Engineer: The target is a cobalamin adenosyltransferase-like domain-containing protein from Bacillota, possibly just one domain of it: MRFITETELRDLYKAEPFTAYTLEPRTKLTPEARQFLVDRGIKLAEAQDSKSKSTGNGNGKSGTEQESWNVLRLRRRMESLESLFLMVGANLLSGGSTVLAEEVFALGRCFSEVKKTAWEQTSPVNLQFQDWSEAEMKNCSTYLGKHFDITEFHVRTENGAAIASLNHLRATLRELESAVLEAYWDKEFNVCSRQDLIEKINLIMNILCVMIWKCLGGQQCKT

The starting nanobody, numbered sequentially along its chain, is: QVQLQESGGGLVQPGGSLRLSCAASGLIESIAYMGWFRQAPGKEREFVAMIRWGGSSTDYADSVKGRFTISRDNGKNTVYLQMDSLKPEDTAVYYCAALILEFVPGEGFVAYVSWGQGTQVTVSS

Predicted structure:
């Protein structure tokens, strides 16, 4: 039984970057070596004979080197967006918008659950925001409108600072949606393999649109 | 859709006055704010004034504060810009703008700005 160390993997990676590592028979990874692969989004596979039964069970998601980098980029963007929720909430508190700040912190916790399920490769749980169900979230804004376009005019209104901050979150979530498509595009079937993440991202974006709408003096569909 | 029609532009001498009008039609219940922007030749469009549609809250660009007054005719869905003490630097195309809040079945919440065609104001001696 031979153990593959982090140092060995790091040296191999420096020589020629790889997106998958095949573990030979009678070898095991040290904990640090396993963490190295996880940190870089590198797929672990066990060496197998020419028969394909074990390949389907042991490989997880297959990808090119580009797909591995896209997953890493997605993870970094999710970390950044989590931080942005905290920054917006803090700015709202500083500006005296305490109720709205608490709503942003709660929505940030919803996003953290989506991030957790993406990183652990599990199914997302149903989101709950205050007393809203997912069905109610969908009913209030089934689609993002082609004309949901926040401009200087909107930011000059009475709640303009809050509107700008919420719109930054909304726009960043929209960019994240594209990153999910990029990381999890199934070329064989021409679909996203993590459409479940996209649905949760869209629910969070819908809540942000309702919050902006309220800041502009609009009536919510659920009051 | 909201449609906006400006009127009242023209040529005026420095120190003179003009009153611009903007009539709103169509889905006017979707209007949250009305305002005026202007664009001088070779410059970017800039904010002039705004008024809350269901109230009297107003705001002005510093360059026009004290000289321009925005008002609304509650019965006629019309916004006015009274421009006094006009200066040559006020020469621009003035655009009426409406901040629209809408819920569109199949589209969701929609927030955008609807623009008029603009009216020319020229201040020259």

Where does it sit?

Analyst: On a patch of helices and loops. Target F153 is surrounded by binder Y33, F37, M50, A97, L99 and V113. The binder's CDR3 also covers target W213 and L216 and makes backbone hydrogen bonds to target H147 and D149, while binder R52 forms a salt bridge with target E158. All structures and effects on binding here are computed predictions, not measurements.

Engineer: Each design is compared with the parent, the best so far. What do L99I and F109L in CDR3 do together?

Analyst: They give a far poorer predicted binder. In the parent, L99 rests on target F153, H154 and L216, and F109 on S141, F148, V210 and W213. The variant has no reliable pose, so I cannot describe new contacts or blame either mutation alone.

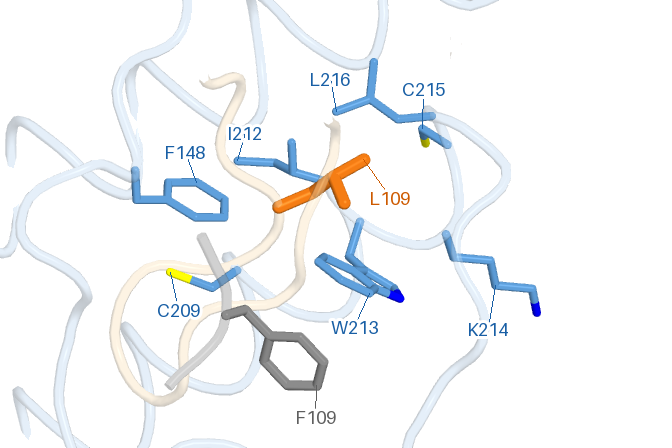
F109L laid onto the parent's pose near target F148 and W213, with the old side chain gray, the new one orange and target residues blue. Throughout, dashed lines are the polar contacts of just the one model drawn; some don't hold up in repeat predictions, and the text doesn't count them.

Engineer: What about L101T, also in CDR3?

Analyst: Predicted binding is about the same, and the parent stays. Threonine touches target W213 and L216, as leucine does. A shorter, partly polar side chain apparently suffices against this hydrophobic pair.

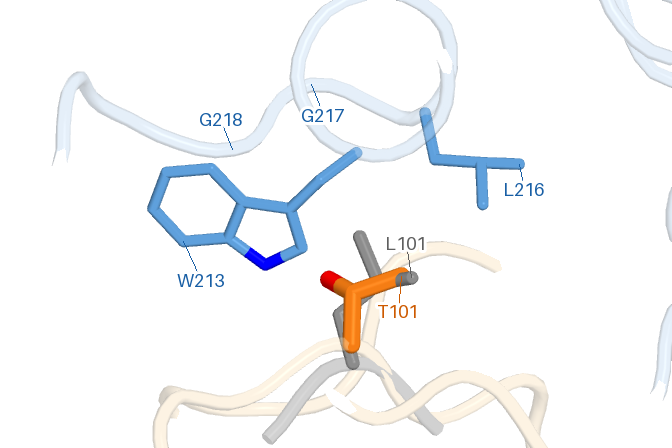
L101T beside target W213 and L216.

Engineer: And V110Y, further along that loop?

Analyst: That is a better predicted binder and becomes the parent. Valine and tyrosine both lie against target H147. The ring may offer the histidine more surface, but no new partner appears, so the contacts leave the gain unexplained.

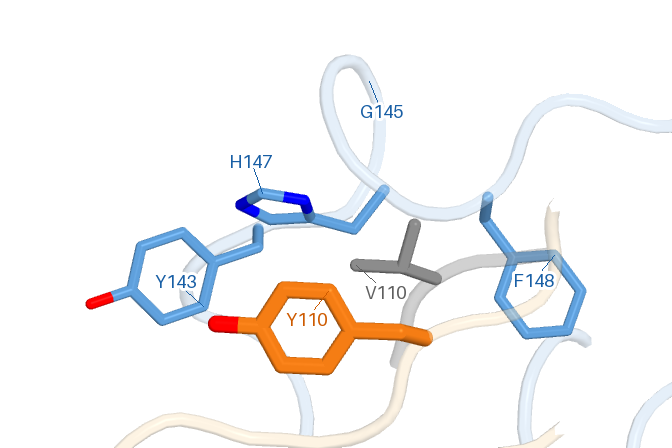
V110Y with target Y143, H147 and F148.

Engineer: With Y110 in place, how does L99Y fare?

Analyst: It is a much poorer predicted binder. Leucine fits among target F153, H154 and L216, whereas the tyrosine variant cannot be placed with confidence. My inference is that the space is too tight for a rigid ring with a hydroxyl at its tip.

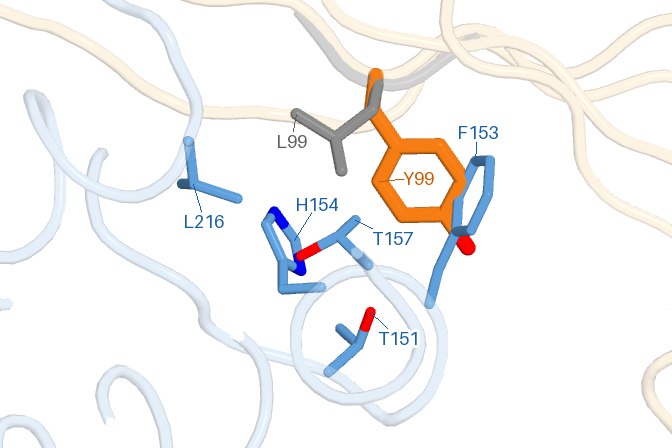
L99Y laid onto the parent's pose near target F153, H154 and L216.

Engineer: What happens with R52M in CDR2 plus L101G?

Analyst: The pair makes a poorer predicted binder. Methionine has no charge to keep the salt bridge to target E158 and only grazes L216. Glycine gives up leucine's packing on target W213 and L216, barely reaching the tryptophan.

Other contacts shift too. Binder A32 gains target W213 and L216, and binder F103 trades W213 for N139, while binder Y33 loses F153 and L99 loses L216. Either mutation could be responsible.

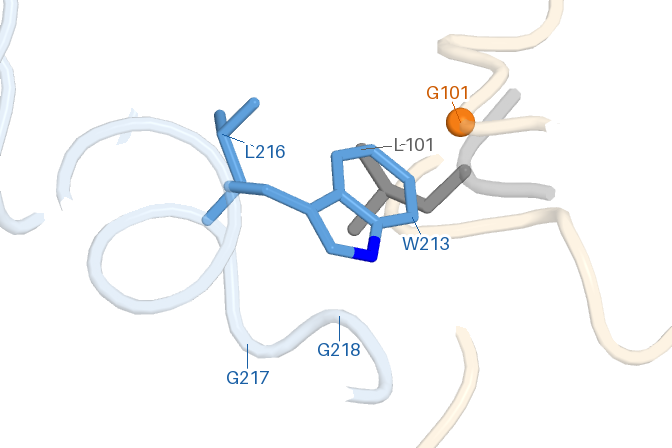
L101G beside target W213 and L216.

Engineer: How about A32V in CDR1?

Analyst: It is a comparable predicted binder, so the parent stands. Alanine only brushes target L216, and valine does no more. The added methyl groups seem to find nothing to hold.

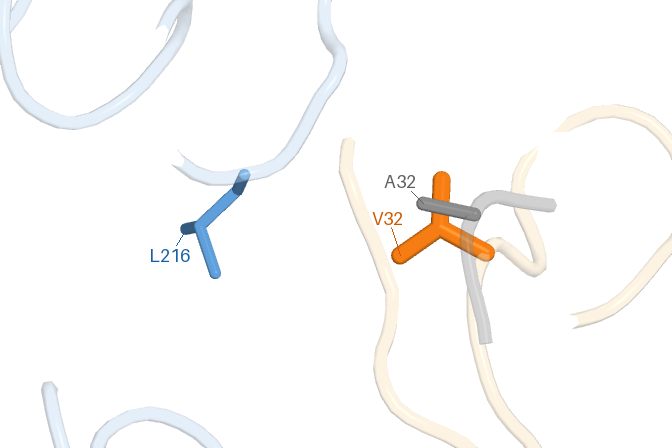
A32V near target L216.

Engineer: And Y33V next door?

Analyst: This design is a poorer predicted binder. Tyrosine spans target F153 and T157, while valine keeps only F153. The ring's reach probably matters, and valine also lacks a hydroxyl for the polar surface nearby.

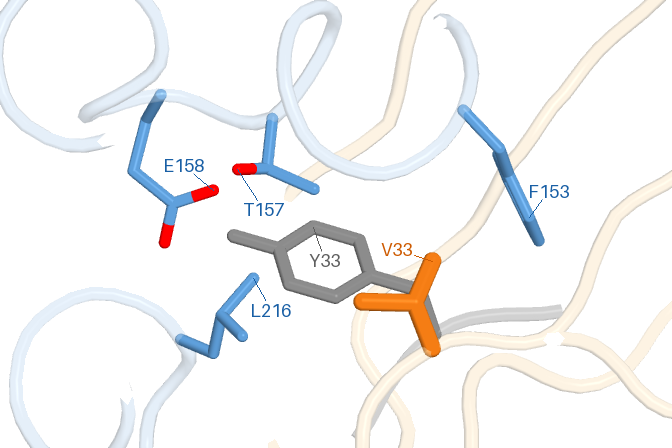
Y33V with target F153, T157 and E158.

Engineer: What does L101V do?

Analyst: It leaves predicted binding essentially unchanged and is not kept. Valine retains leucine's contacts with target W213 and L216. As with threonine, a small branched side chain appears to be enough.

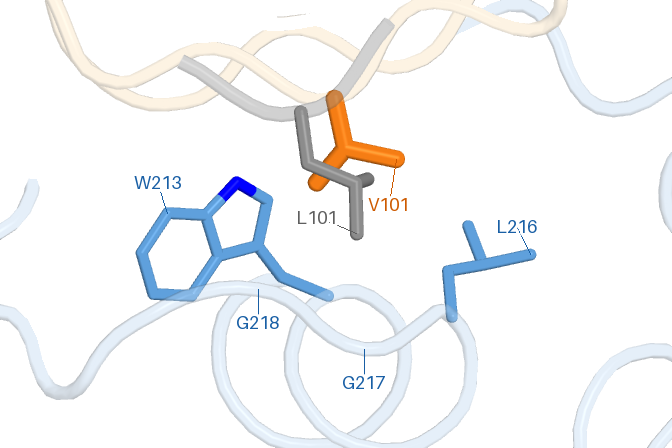
L101V against target W213 and L216.

Engineer: What if Y110E puts a charge in CDR3?

Analyst: The result is a similar predicted binder, and tyrosine stays. Glutamate still packs against target H147 and adds a hydrogen bond to it, while binder Y112 gains contact with the same histidine. These may make up for the missing ring, so the position need not be aromatic.

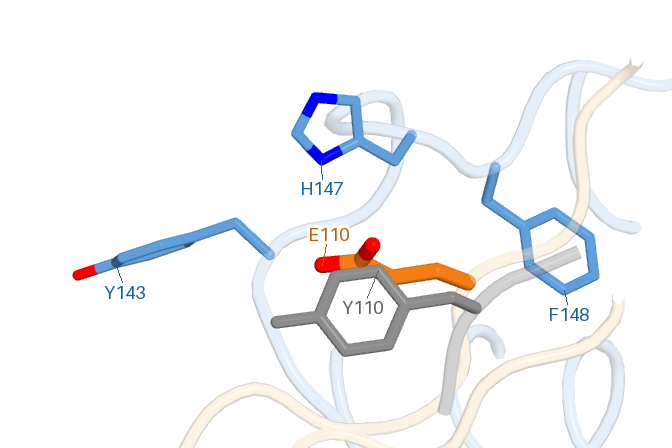
Y110E with target Y143, H147 and F148.

Engineer: How does L99R turn out?

Analyst: It is a far poorer predicted binder. Leucine's seat on target F153, H154 and L216 gives way to no dependable pose at all. Arginine is long and charged, and burying it on a largely nonpolar surface is likely to be costly.

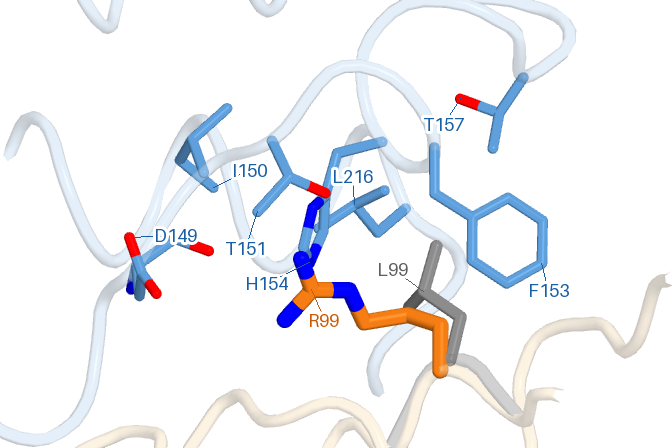
L99R laid onto the parent's pose near target F153, H154 and L216.

Engineer: What about L99I and F109L on the current parent, which carries Y110?

Analyst: Here they make a better predicted binder, and both are carried forward. I99 keeps target F153 and H154 but lets go of L216. Where F109 touches target C140, F148, V210, W213 and C221, L109 holds just V210 and W213.

Both side chains remain hydrophobic, but fewer contacts do not explain a gain, and neither mutation can be credited separately. The same pair fares very badly alongside V110, which suggests that its effect depends on the rest of the loop.

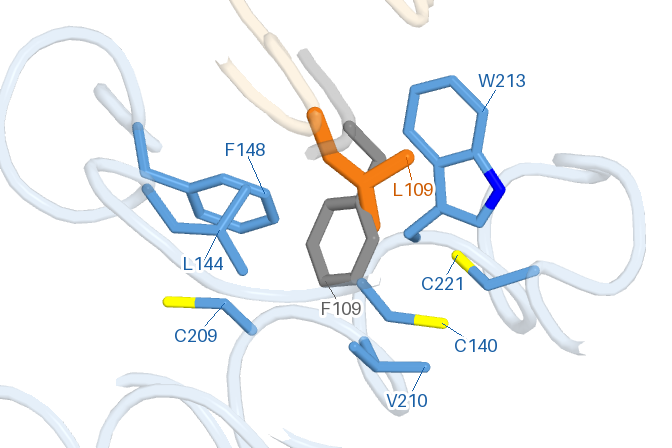
F109L with target F148, V210, W213 and C221.

Engineer: From that parent, what does G35R in CDR1 do?

Analyst: It yields a much poorer predicted binder. Glycine just touches target F153, and with arginine there is no credible pose to inspect. Having no side chain here probably leaves room for the target's ring, room that arginine would fill.

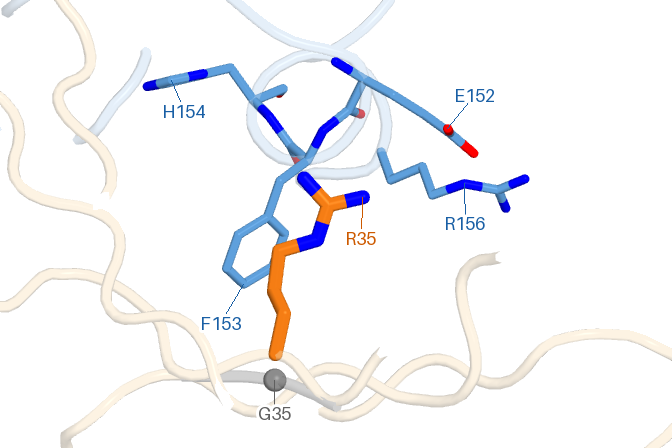
G35R laid onto the parent's pose near target E152, F153 and R156.

Engineer: How does Y110T compare?

Analyst: As a predicted binder it is about level with the parent, which stays. Threonine lies on target H147 just as tyrosine does. Since it is close to valine in size, bulk alone is an unlikely reason for the earlier gain from V110Y.

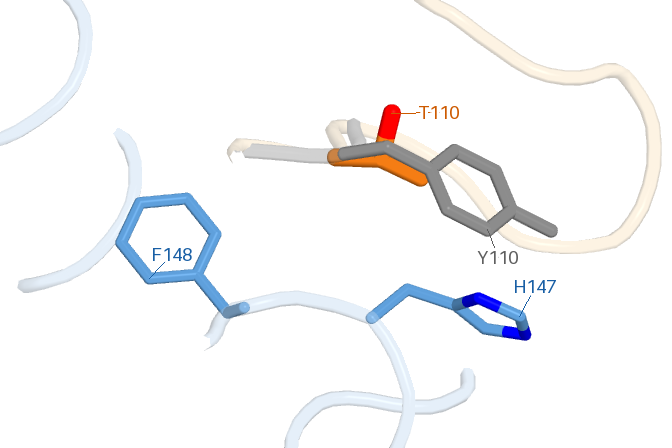
Y110T beside target H147 and F148.

Engineer: And Y110F?

Analyst: There is no real change in predicted binding, so Y110 remains. Phenylalanine preserves the contact with target H147, suggesting that tyrosine's hydroxyl contributes little.

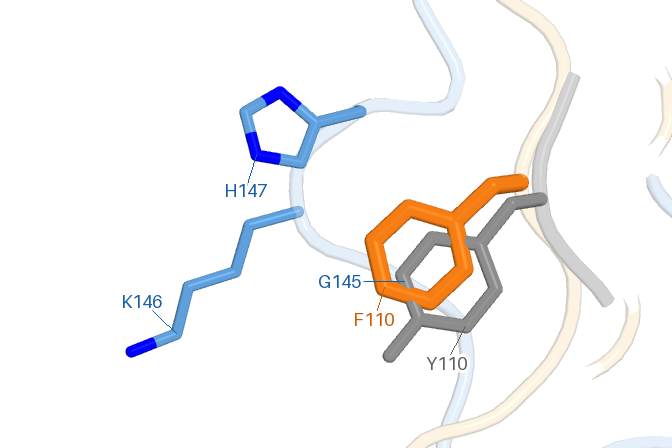
Y110F with target G145, K146 and H147.

Engineer: What comes of M34W in CDR1 together with I99S?

Analyst: That design is a far poorer predicted binder. Position 34 barely meets target F153 as either methionine or tryptophan. Serine at 99 keeps F153 but loses isoleucine's contact with H154. Binder Y33 also loses its hydrogen bond to target E158, and binder A97 comes off F153.

A small polar serine may underfill the site, or tryptophan may disturb the nanobody's core. This design cannot separate the two.

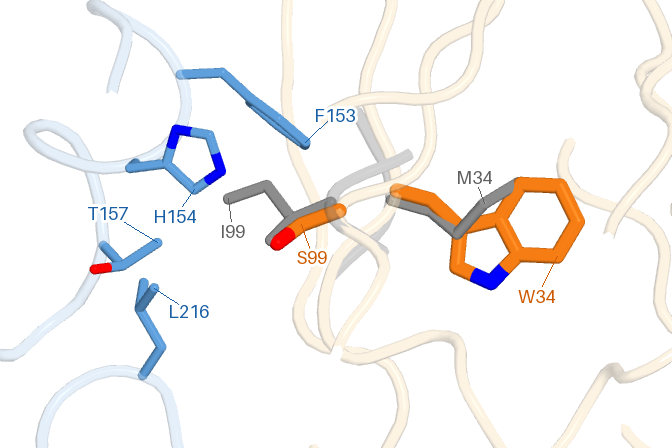
I99S and M34W with target F153, H154, T157 and L216.

Engineer: What about F103A in CDR3?

Analyst: It is neither a better nor a poorer predicted binder, and F103 is retained. Alanine still touches target W213, as phenylalanine does, so the ring seems dispensable.

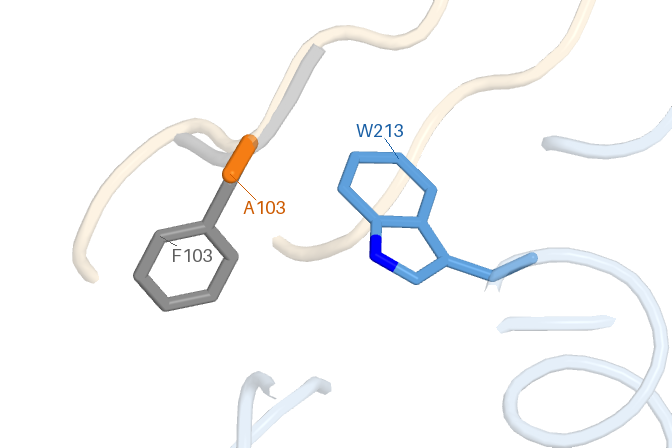
F103A next to target W213.

Engineer: And A111I, in the same loop?

Analyst: This is a better predicted binder and becomes the parent. Alanine packs on target F148 and makes a backbone hydrogen bond with D149. Isoleucine keeps both, restores the starting design's backbone bond to H147, and reaches target H154, W213 and L216. It plausibly fills a hydrophobic space that alanine leaves open, linking the target's loop to its helices.

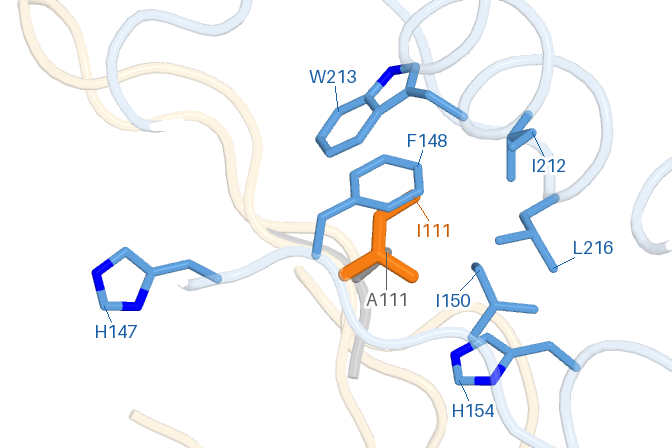
A111I among target H147, F148, H154, W213 and L216.

Engineer: Which design comes out best overall?

Analyst: That one, carrying L99I, F109L, V110Y and A111I. It is a far better predicted binder than the start, and its interface is modelled with confidence.

Its sequence is: QVQLQESGGGLVQPGGSLRLSCAASGLIESIAYMGWFRQAPGKEREFVAMIRWGGSSTDYADSVKGRFTISRDNGKNTVYLQMDSLKPEDTAVYYCAAIILEFVPGEGLYIYVSWGQGTQVTVSS

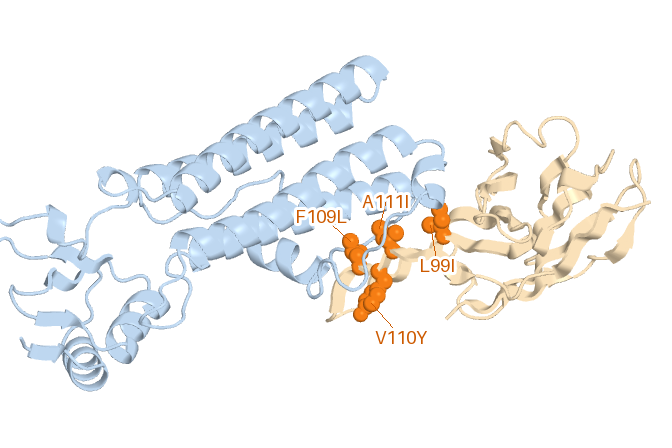
The whole final complex, with the target pale blue, the binder pale orange and side chains that differ from the start as orange spheres.

Engineer: So what does this target want from a binder?

Analyst: The predictions favor a close hydrophobic fit around target F153, supplied by binder F37, M50, A97, V113 and a medium aliphatic side chain at 99. They favor isoleucine at binder 111, reaching target F148, H154, W213 and L216 while its backbone bonds to H147 and D149. Leucine at 109 covers target V210 and W213, though it is favored only as a pair with I99, and with Y110 present.

At the polar edge, binder Y33 hydrogen bonds to target E158 and does better than valine. Binder R52 forms a salt bridge there that seems worth keeping, although its value is never isolated.

There is latitude elsewhere. Binder 110 accepts tyrosine, phenylalanine, threonine or glutamate against target H147, with the original valine less favored. Position 101 accepts leucine, valine or threonine, and 32 and 103 tolerate the size changes tried.

The predictions argue against crowding target F153 with tyrosine or arginine at binder 99, or arginine at 35. They also disfavor R52M with L101G and M34W with I99S, both of which strip away existing contacts.